The target was an HTH cro/C1-type domain-containing protein from Paenibacillus, possibly just one domain of it. The site lay on its helices and adjoining loops, a mix of polar and hydrophobic residues.

Target sequence: MKNNLQFLIESNKINITNMSKELRVSRGSIYRVMNGGVPSAELLLKISTYFKKDAREIFFIPDVRQIAR

Starting nanobody: QVKLEESGGGSVQTGGSLRLTCAASGRTSSLKYMGWFRQAPGKEREFVSGINADGDPTGYADSVKGRFTISRDNAKNTVDLQMNSLKPEDTAIYYCAAKTNNYGLFYRDPDTYWGQGTQVTVSS

Folding the sequences together gives this model.
Amino acid sequence: MKNNLQFLIESNKINITNMSKELRVSRGSIYRVMNGGVPSAELLLKISTYFKKDAREIFFIPDVRQIAR
Amino acid sequence: QVKLEESGGGSVQTGGSLRLTCAASGRTSSLKYMGWFRQAPGKEREFVSGINADGDPTGYADSVKGRFTISRDNAKNTVDLQMNSLKPEDTAIYYCAAKTNNYGLFYRDPDTYWGQGTQVTVSS
């Protein structure tokens, strides 16, 4: 899943060990998502809350069309 | 053991385009992540974009999203940054970065390889 997690971590100089402890997830889970892996719904929400950003600002969904009207 | 060399920098007007290329030499088969950073005068070096070993972008700085595109050619050991719709605030020295592992940050990882940088100047 395309995402901006590496940018957010790099630009905010995040310590991944501290992030993993705060989110109660493994460091491996964070690295997998940085590599483009698909996060669980729980991990996605944790990341969104951690950076105080809407998940769609972090994770990029393929072109999603609105219902026409 | 890995050497990175940037090219393609120069001067352009606002709205212009440039394409930066980073060529890797040496033990390039071990490179996993590559990316671009930039440093404007008087500012800290900042992340611009990253790309993984499979050629998938791993992020773009918010300030360049939609204007810059990172790409990678593993056969040529190059990473490119296509920069469109350039603005004066894009003026900086652009640095190529590379890592041999799939984790950690470019910025604070002692195993990160850096190029010497290429100047990009965008005039109004």

All structures and binding effects here were computed, and none was measured. Residues are numbered sequentially along each chain, without an antibody numbering scheme. Every mutation was in the binder, and each design was compared with the incumbent, the best so far. The starting nanobody had no reliable pose.

The first design, F106→I in CDR3, scored below the start. It replaced an aromatic ring with a branched aliphatic group, but neither version docked convincingly, so contacts could not explain the loss.

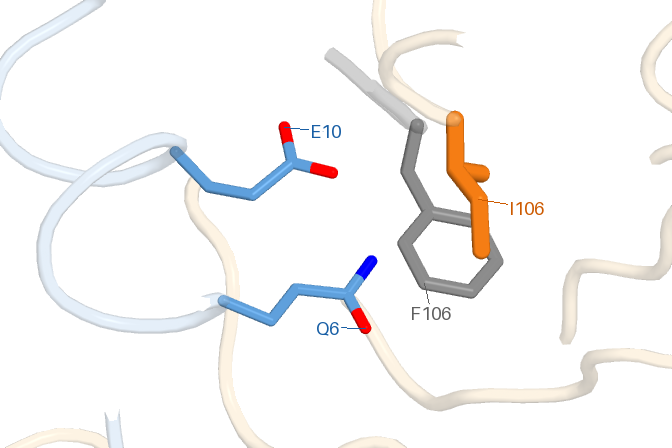
F106→I near target Q6 and E10, with the old side chain gray, the new one orange and target residues blue. Throughout, dashed lines are the polar contacts of just the one model drawn; the description keeps to bonds found in a majority of the models.

F106→K with Y107→N was predicted to impair binding. Two neighboring CDR3 rings became charged and polar side chains. The pose remained uncertain, and their effects could not be separated.

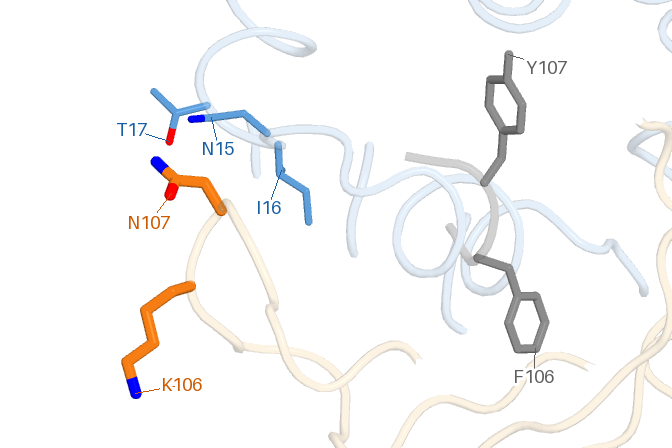
F106→K and Y107→N near target N15, I16 and T17, with the old binder laid onto the new pose.

T58→Q in CDR2 was computed to be unfavorable. The longer polar side chain left the docking unresolved, with no dependable contacts to interpret.

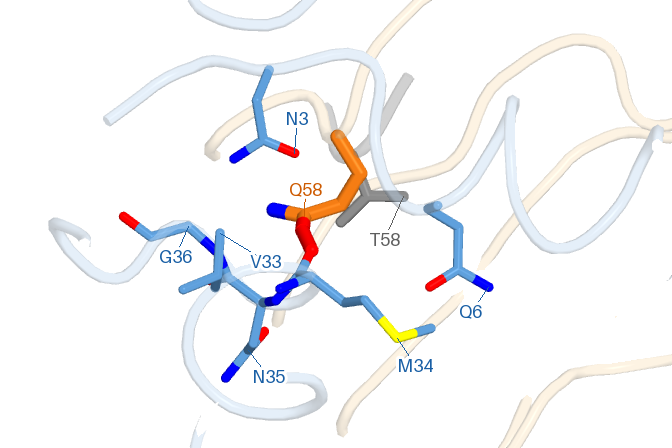
T58→Q near target N3, Q6, M34 and N35.

L105→Q in CDR3 was predicted to improve binding and became the incumbent. A credible pose appeared, with the glutamine lying against target E10 and I16 and hydrogen bonding to the backbone of target I14. Leucine cannot form that side-chain bond, which probably helped anchor the loop.

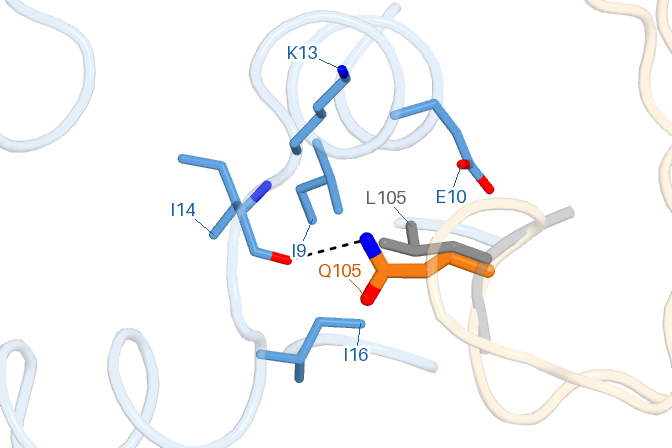
L105→Q among target I9, E10, K13, I14 and I16.

R108→L in CDR3 scored below this incumbent. Arginine had only grazed target N15, and leucine grazed target I14 and N15. Such marginal contacts did not explain the drop.

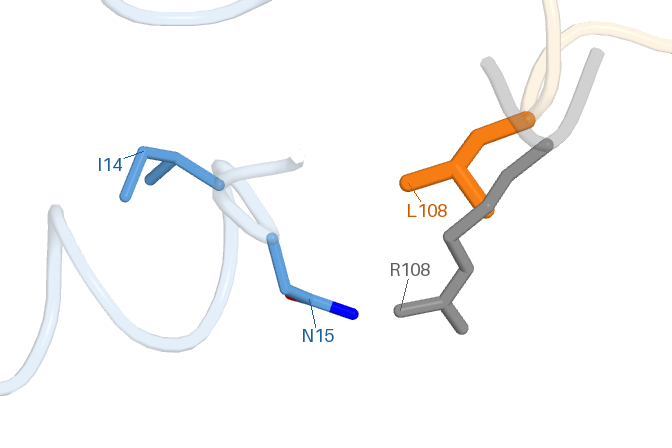
R108→L beside target I14 and N15.

D56→Q in CDR2, paired with R108→N, left predicted binding essentially unchanged, and the incumbent stayed. Position 56 gave up a salt bridge with target K2 for a faint touch on target N35, while N108 found no lasting partner. The pose shifted, and binder Y33 took over from binder N102 in bonding to target N35, so gains may have offset losses.

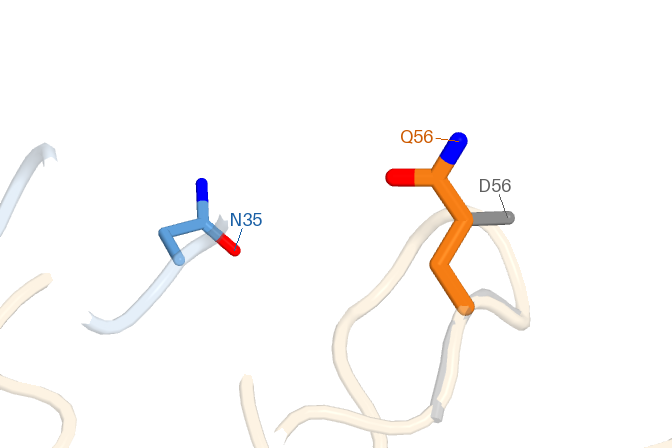
D56→Q near target N35, with the old binder laid onto the new pose.

Y33→F in CDR1, together with G104→S in CDR3, was computed to be favorable, and both were carried forward. Without its hydroxyl, the ring at 33 extended its packing from target Q6 to M34 and N35. Serine lost glycine's backbone hydrogen bond to target Y31 and only brushed target Y31 and M34. Binder F47 and T58 also engaged target Q6, the latter through a hydrogen bond. Neither mutation could be credited alone.

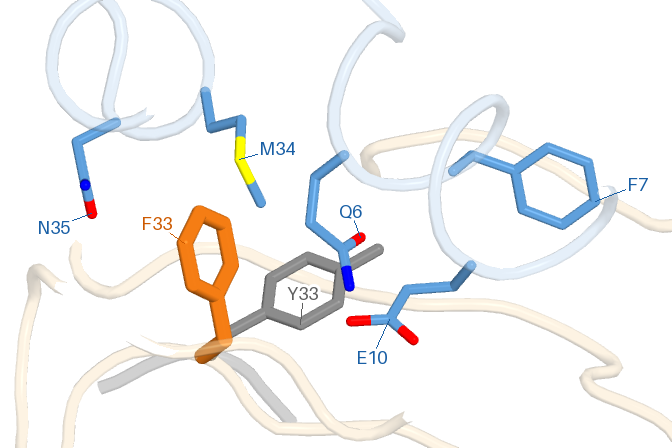
Y33→F near target Q6, F7, E10, M34 and N35.

The CDR3 pair N102→E and F106→M was predicted to destabilize the complex severely. Both positions kept their packing and backbone hydrogen bonds, 102 with target N35 and 106 with target E10. Elsewhere, binder F33 lost target M34 and N35, and binder K99 replaced F47 against target Q6. The damage may have been indirect, since the mutated residues' own contacts did not account for it.

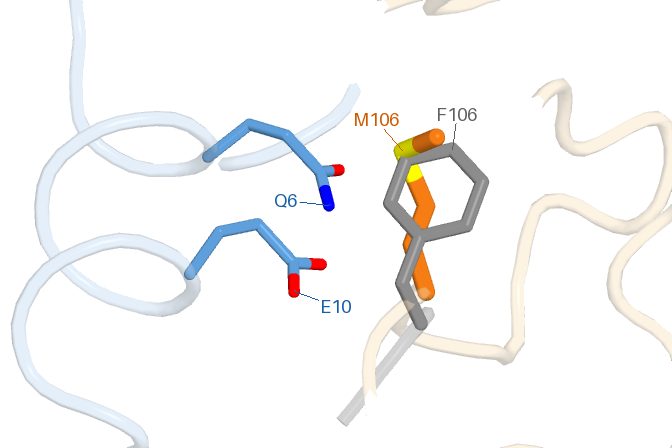
F106→M beside target Q6 and E10.

Q105→W scored far below the incumbent. The glutamine had been hydrogen bonding to the backbone of target I14 and I16 while resting on I16. With tryptophan no reliable pose remained, suggesting that a bulky ring could not stand in for the amide.

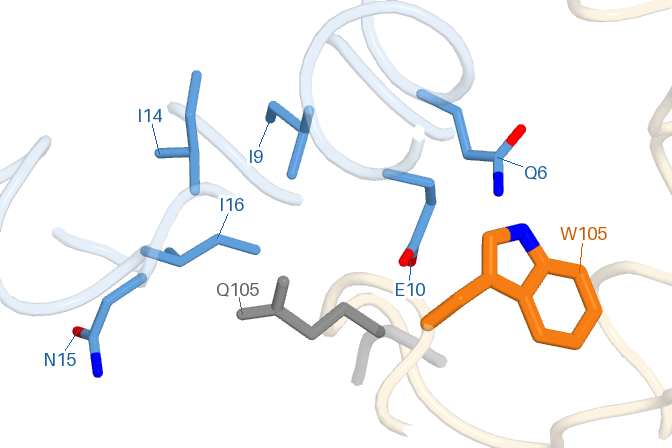
Q105→W near target I9, E10, I14 and I16, with the variant laid onto the earlier pose.

Q105→L, a return to the starting residue, was computed to be strongly unfavorable. The docking again became uncertain. Leucine is close to glutamine in size, so the missing hydrogen bonds offered a better explanation than bulk alone.

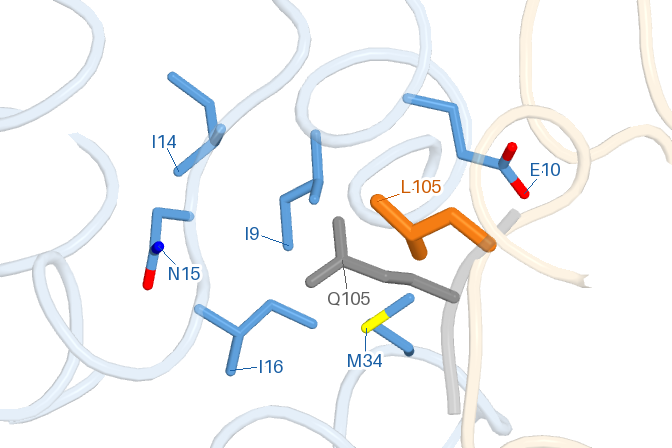
Q105→L near target I9, E10, I14 and I16.

F33→L was predicted to impair binding. Where the ring had covered target Q6, M34 and N35, leucine hardly reached Q6. The binder shifted, gaining framework contacts with target N4 and F7 but losing the salt bridge from binder D56 and the backbone bond from binder N102. The smaller side chain apparently supported that pose less well.

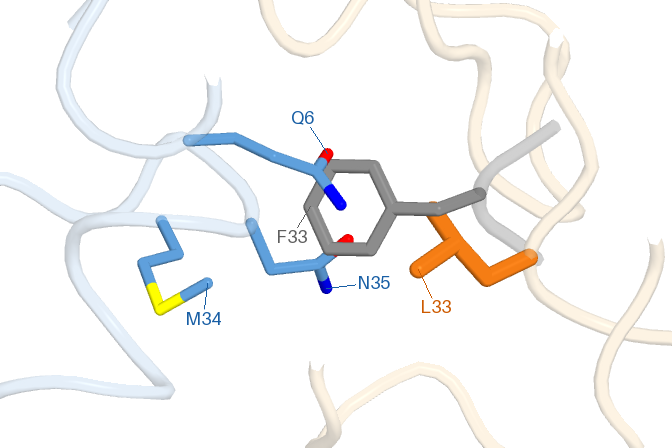
F33→L near target Q6, M34 and N35.

N102→Y scored below the incumbent. Tyrosine still lay against target N35, but its backbone no longer bonded to it, and binder Q105 lost its bond to the backbone of target I16. The larger residue may have nudged CDR3 out of alignment.

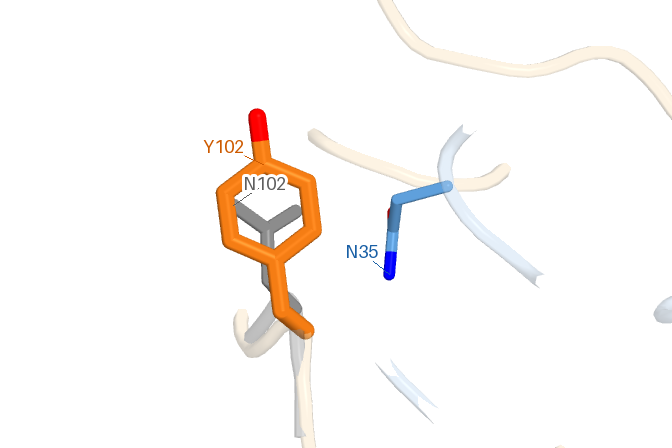
N102→Y beside target N35.

S104→I was predicted to stabilize the complex and became the incumbent. Serine had only skimmed target Y31 and M34, whereas isoleucine packed against target Q6, Y31, M34 and N35 and made a backbone hydrogen bond to Q6. Its branched hydrocarbon plausibly filled space that serine had left open. The pose shifted, with binder N52 bonding to target N35 and the framework reaching target N4 and F7, while binder F33 let go of target Q6 and M34.

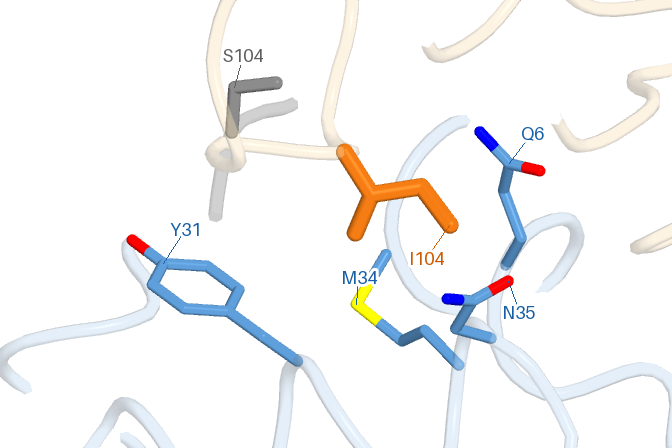
S104→I among target Q6, Y31, M34 and N35.

T58→D was computed to be highly unfavorable. Threonine had hydrogen bonded to target Q6, and with aspartate the pose became unreliable. A carboxylate cannot normally donate a hydrogen bond and is costly to bury, either of which might have mattered.

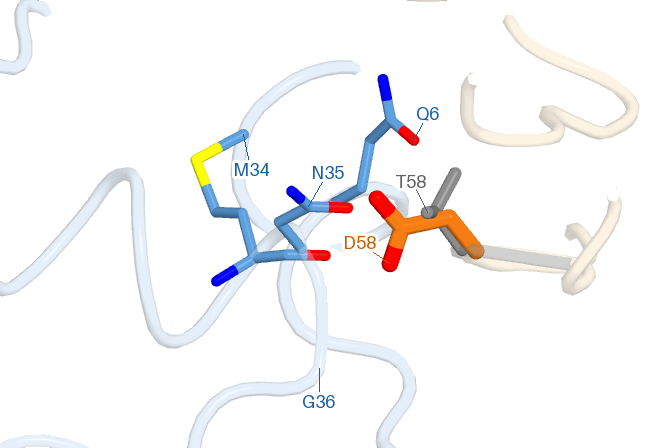
T58→D near target Q6, M34, N35 and G36, with the variant laid onto the earlier pose.

F106→W was predicted to impair binding sharply. Phenylalanine had rested on target E10 and bonded to it through the backbone, but the tryptophan design had no dependable pose. Aromatic character was apparently not enough, and the larger ring may not have fitted.

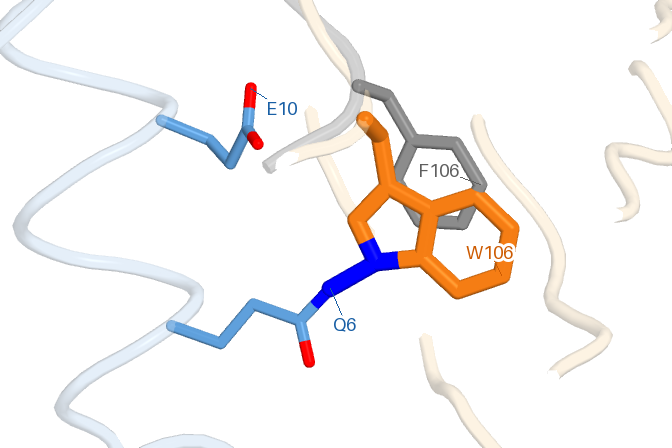
F106→W near target Q6 and E10.

I104→G, which restored the starting residue, scored far below the incumbent. The backbone bond to target Q6 survived, but the packing on target Q6, Y31, M34 and N35 vanished. This pointed to the side chain as the source of isoleucine's advantage, although glycine's flexibility could also have contributed.

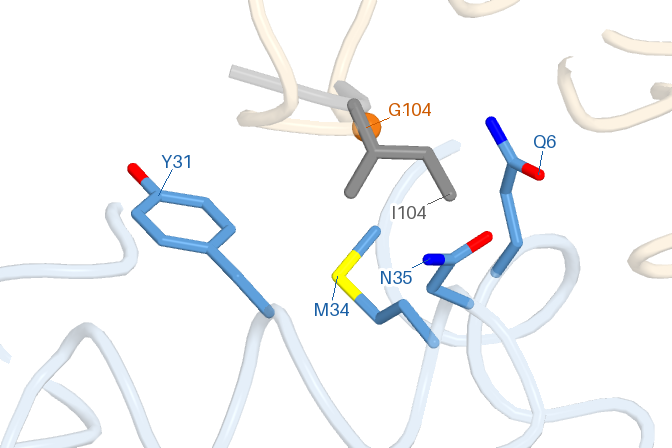
I104→G among target Q6, Y31, M34 and N35.

Q105→P with R108→D was predicted to destabilize the complex greatly. Proline kept the packing on target I9 and I16 but lost the bond to the backbone of target I14, and binder I104 lost its bond to target Q6. Position 108 had no persistent contact before or after, and new bonds from binder Y107 to the target backbone did not compensate. Losing the amide fitted the earlier results at 105, though the added negative charge could not be excluded as a cause.

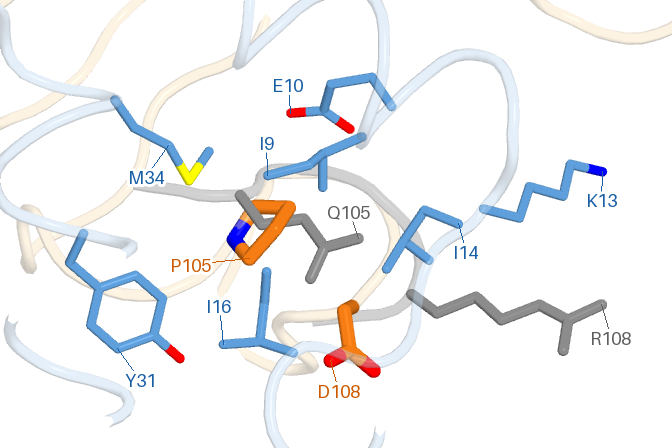
Q105→P and R108→D, with target I9, E10, K13, I14, I16, Y31 and M34.

The best design overall was the one that introduced I104. It differed from the start by Y33→F, G104→I and L105→Q, scored far above it, and had a confidently predicted interface.

Final nanobody: QVKLEESGGGSVQTGGSLRLTCAASGRTSSLKFMGWFRQAPGKEREFVSGINADGDPTGYADSVKGRFTISRDNAKNTVDLQMNSLKPEDTAIYYCAAKTNNYIQFYRDPDTYWGQGTQVTVSS

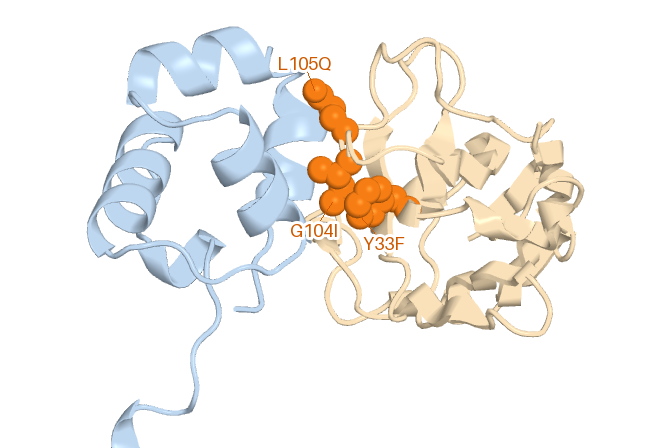
The final complex, with the target pale blue, the binder pale orange and the side chains that differ from the start as orange spheres.

For this target, the predictions favored a CDR3 that combined close packing with specific hydrogen bonds. They called for a branched hydrophobic side chain at binder position 104, against target Q6, Y31, M34 and N35, and for glutamine at 105, lying on target I9 and I16 and bonding to the backbone of I14. Phenylalanine was preferred at 106, where it and binder Y107 made backbone bonds to target E10. Outside CDR3, the models favored a ring at 33 beside target N35 and the small hydroxyl-bearing threonine at 58 for bonding to target Q6.

Other modelled contacts were never tested by mutation. Binder Y103 packed on target Y31, and binder N52 bonded to target N35. In the framework, F47 covered target Q6, F7 and E10, E44 formed a salt bridge with target K13, and residues 60 to 62 met target N4 and F7.

The predictions argued against glycine or serine at 104, nonpolar or bulky replacements at 105, a larger ring or an aliphatic residue at 106, leucine at 33 or 108, tyrosine at 102, and aspartate or glutamine at 58.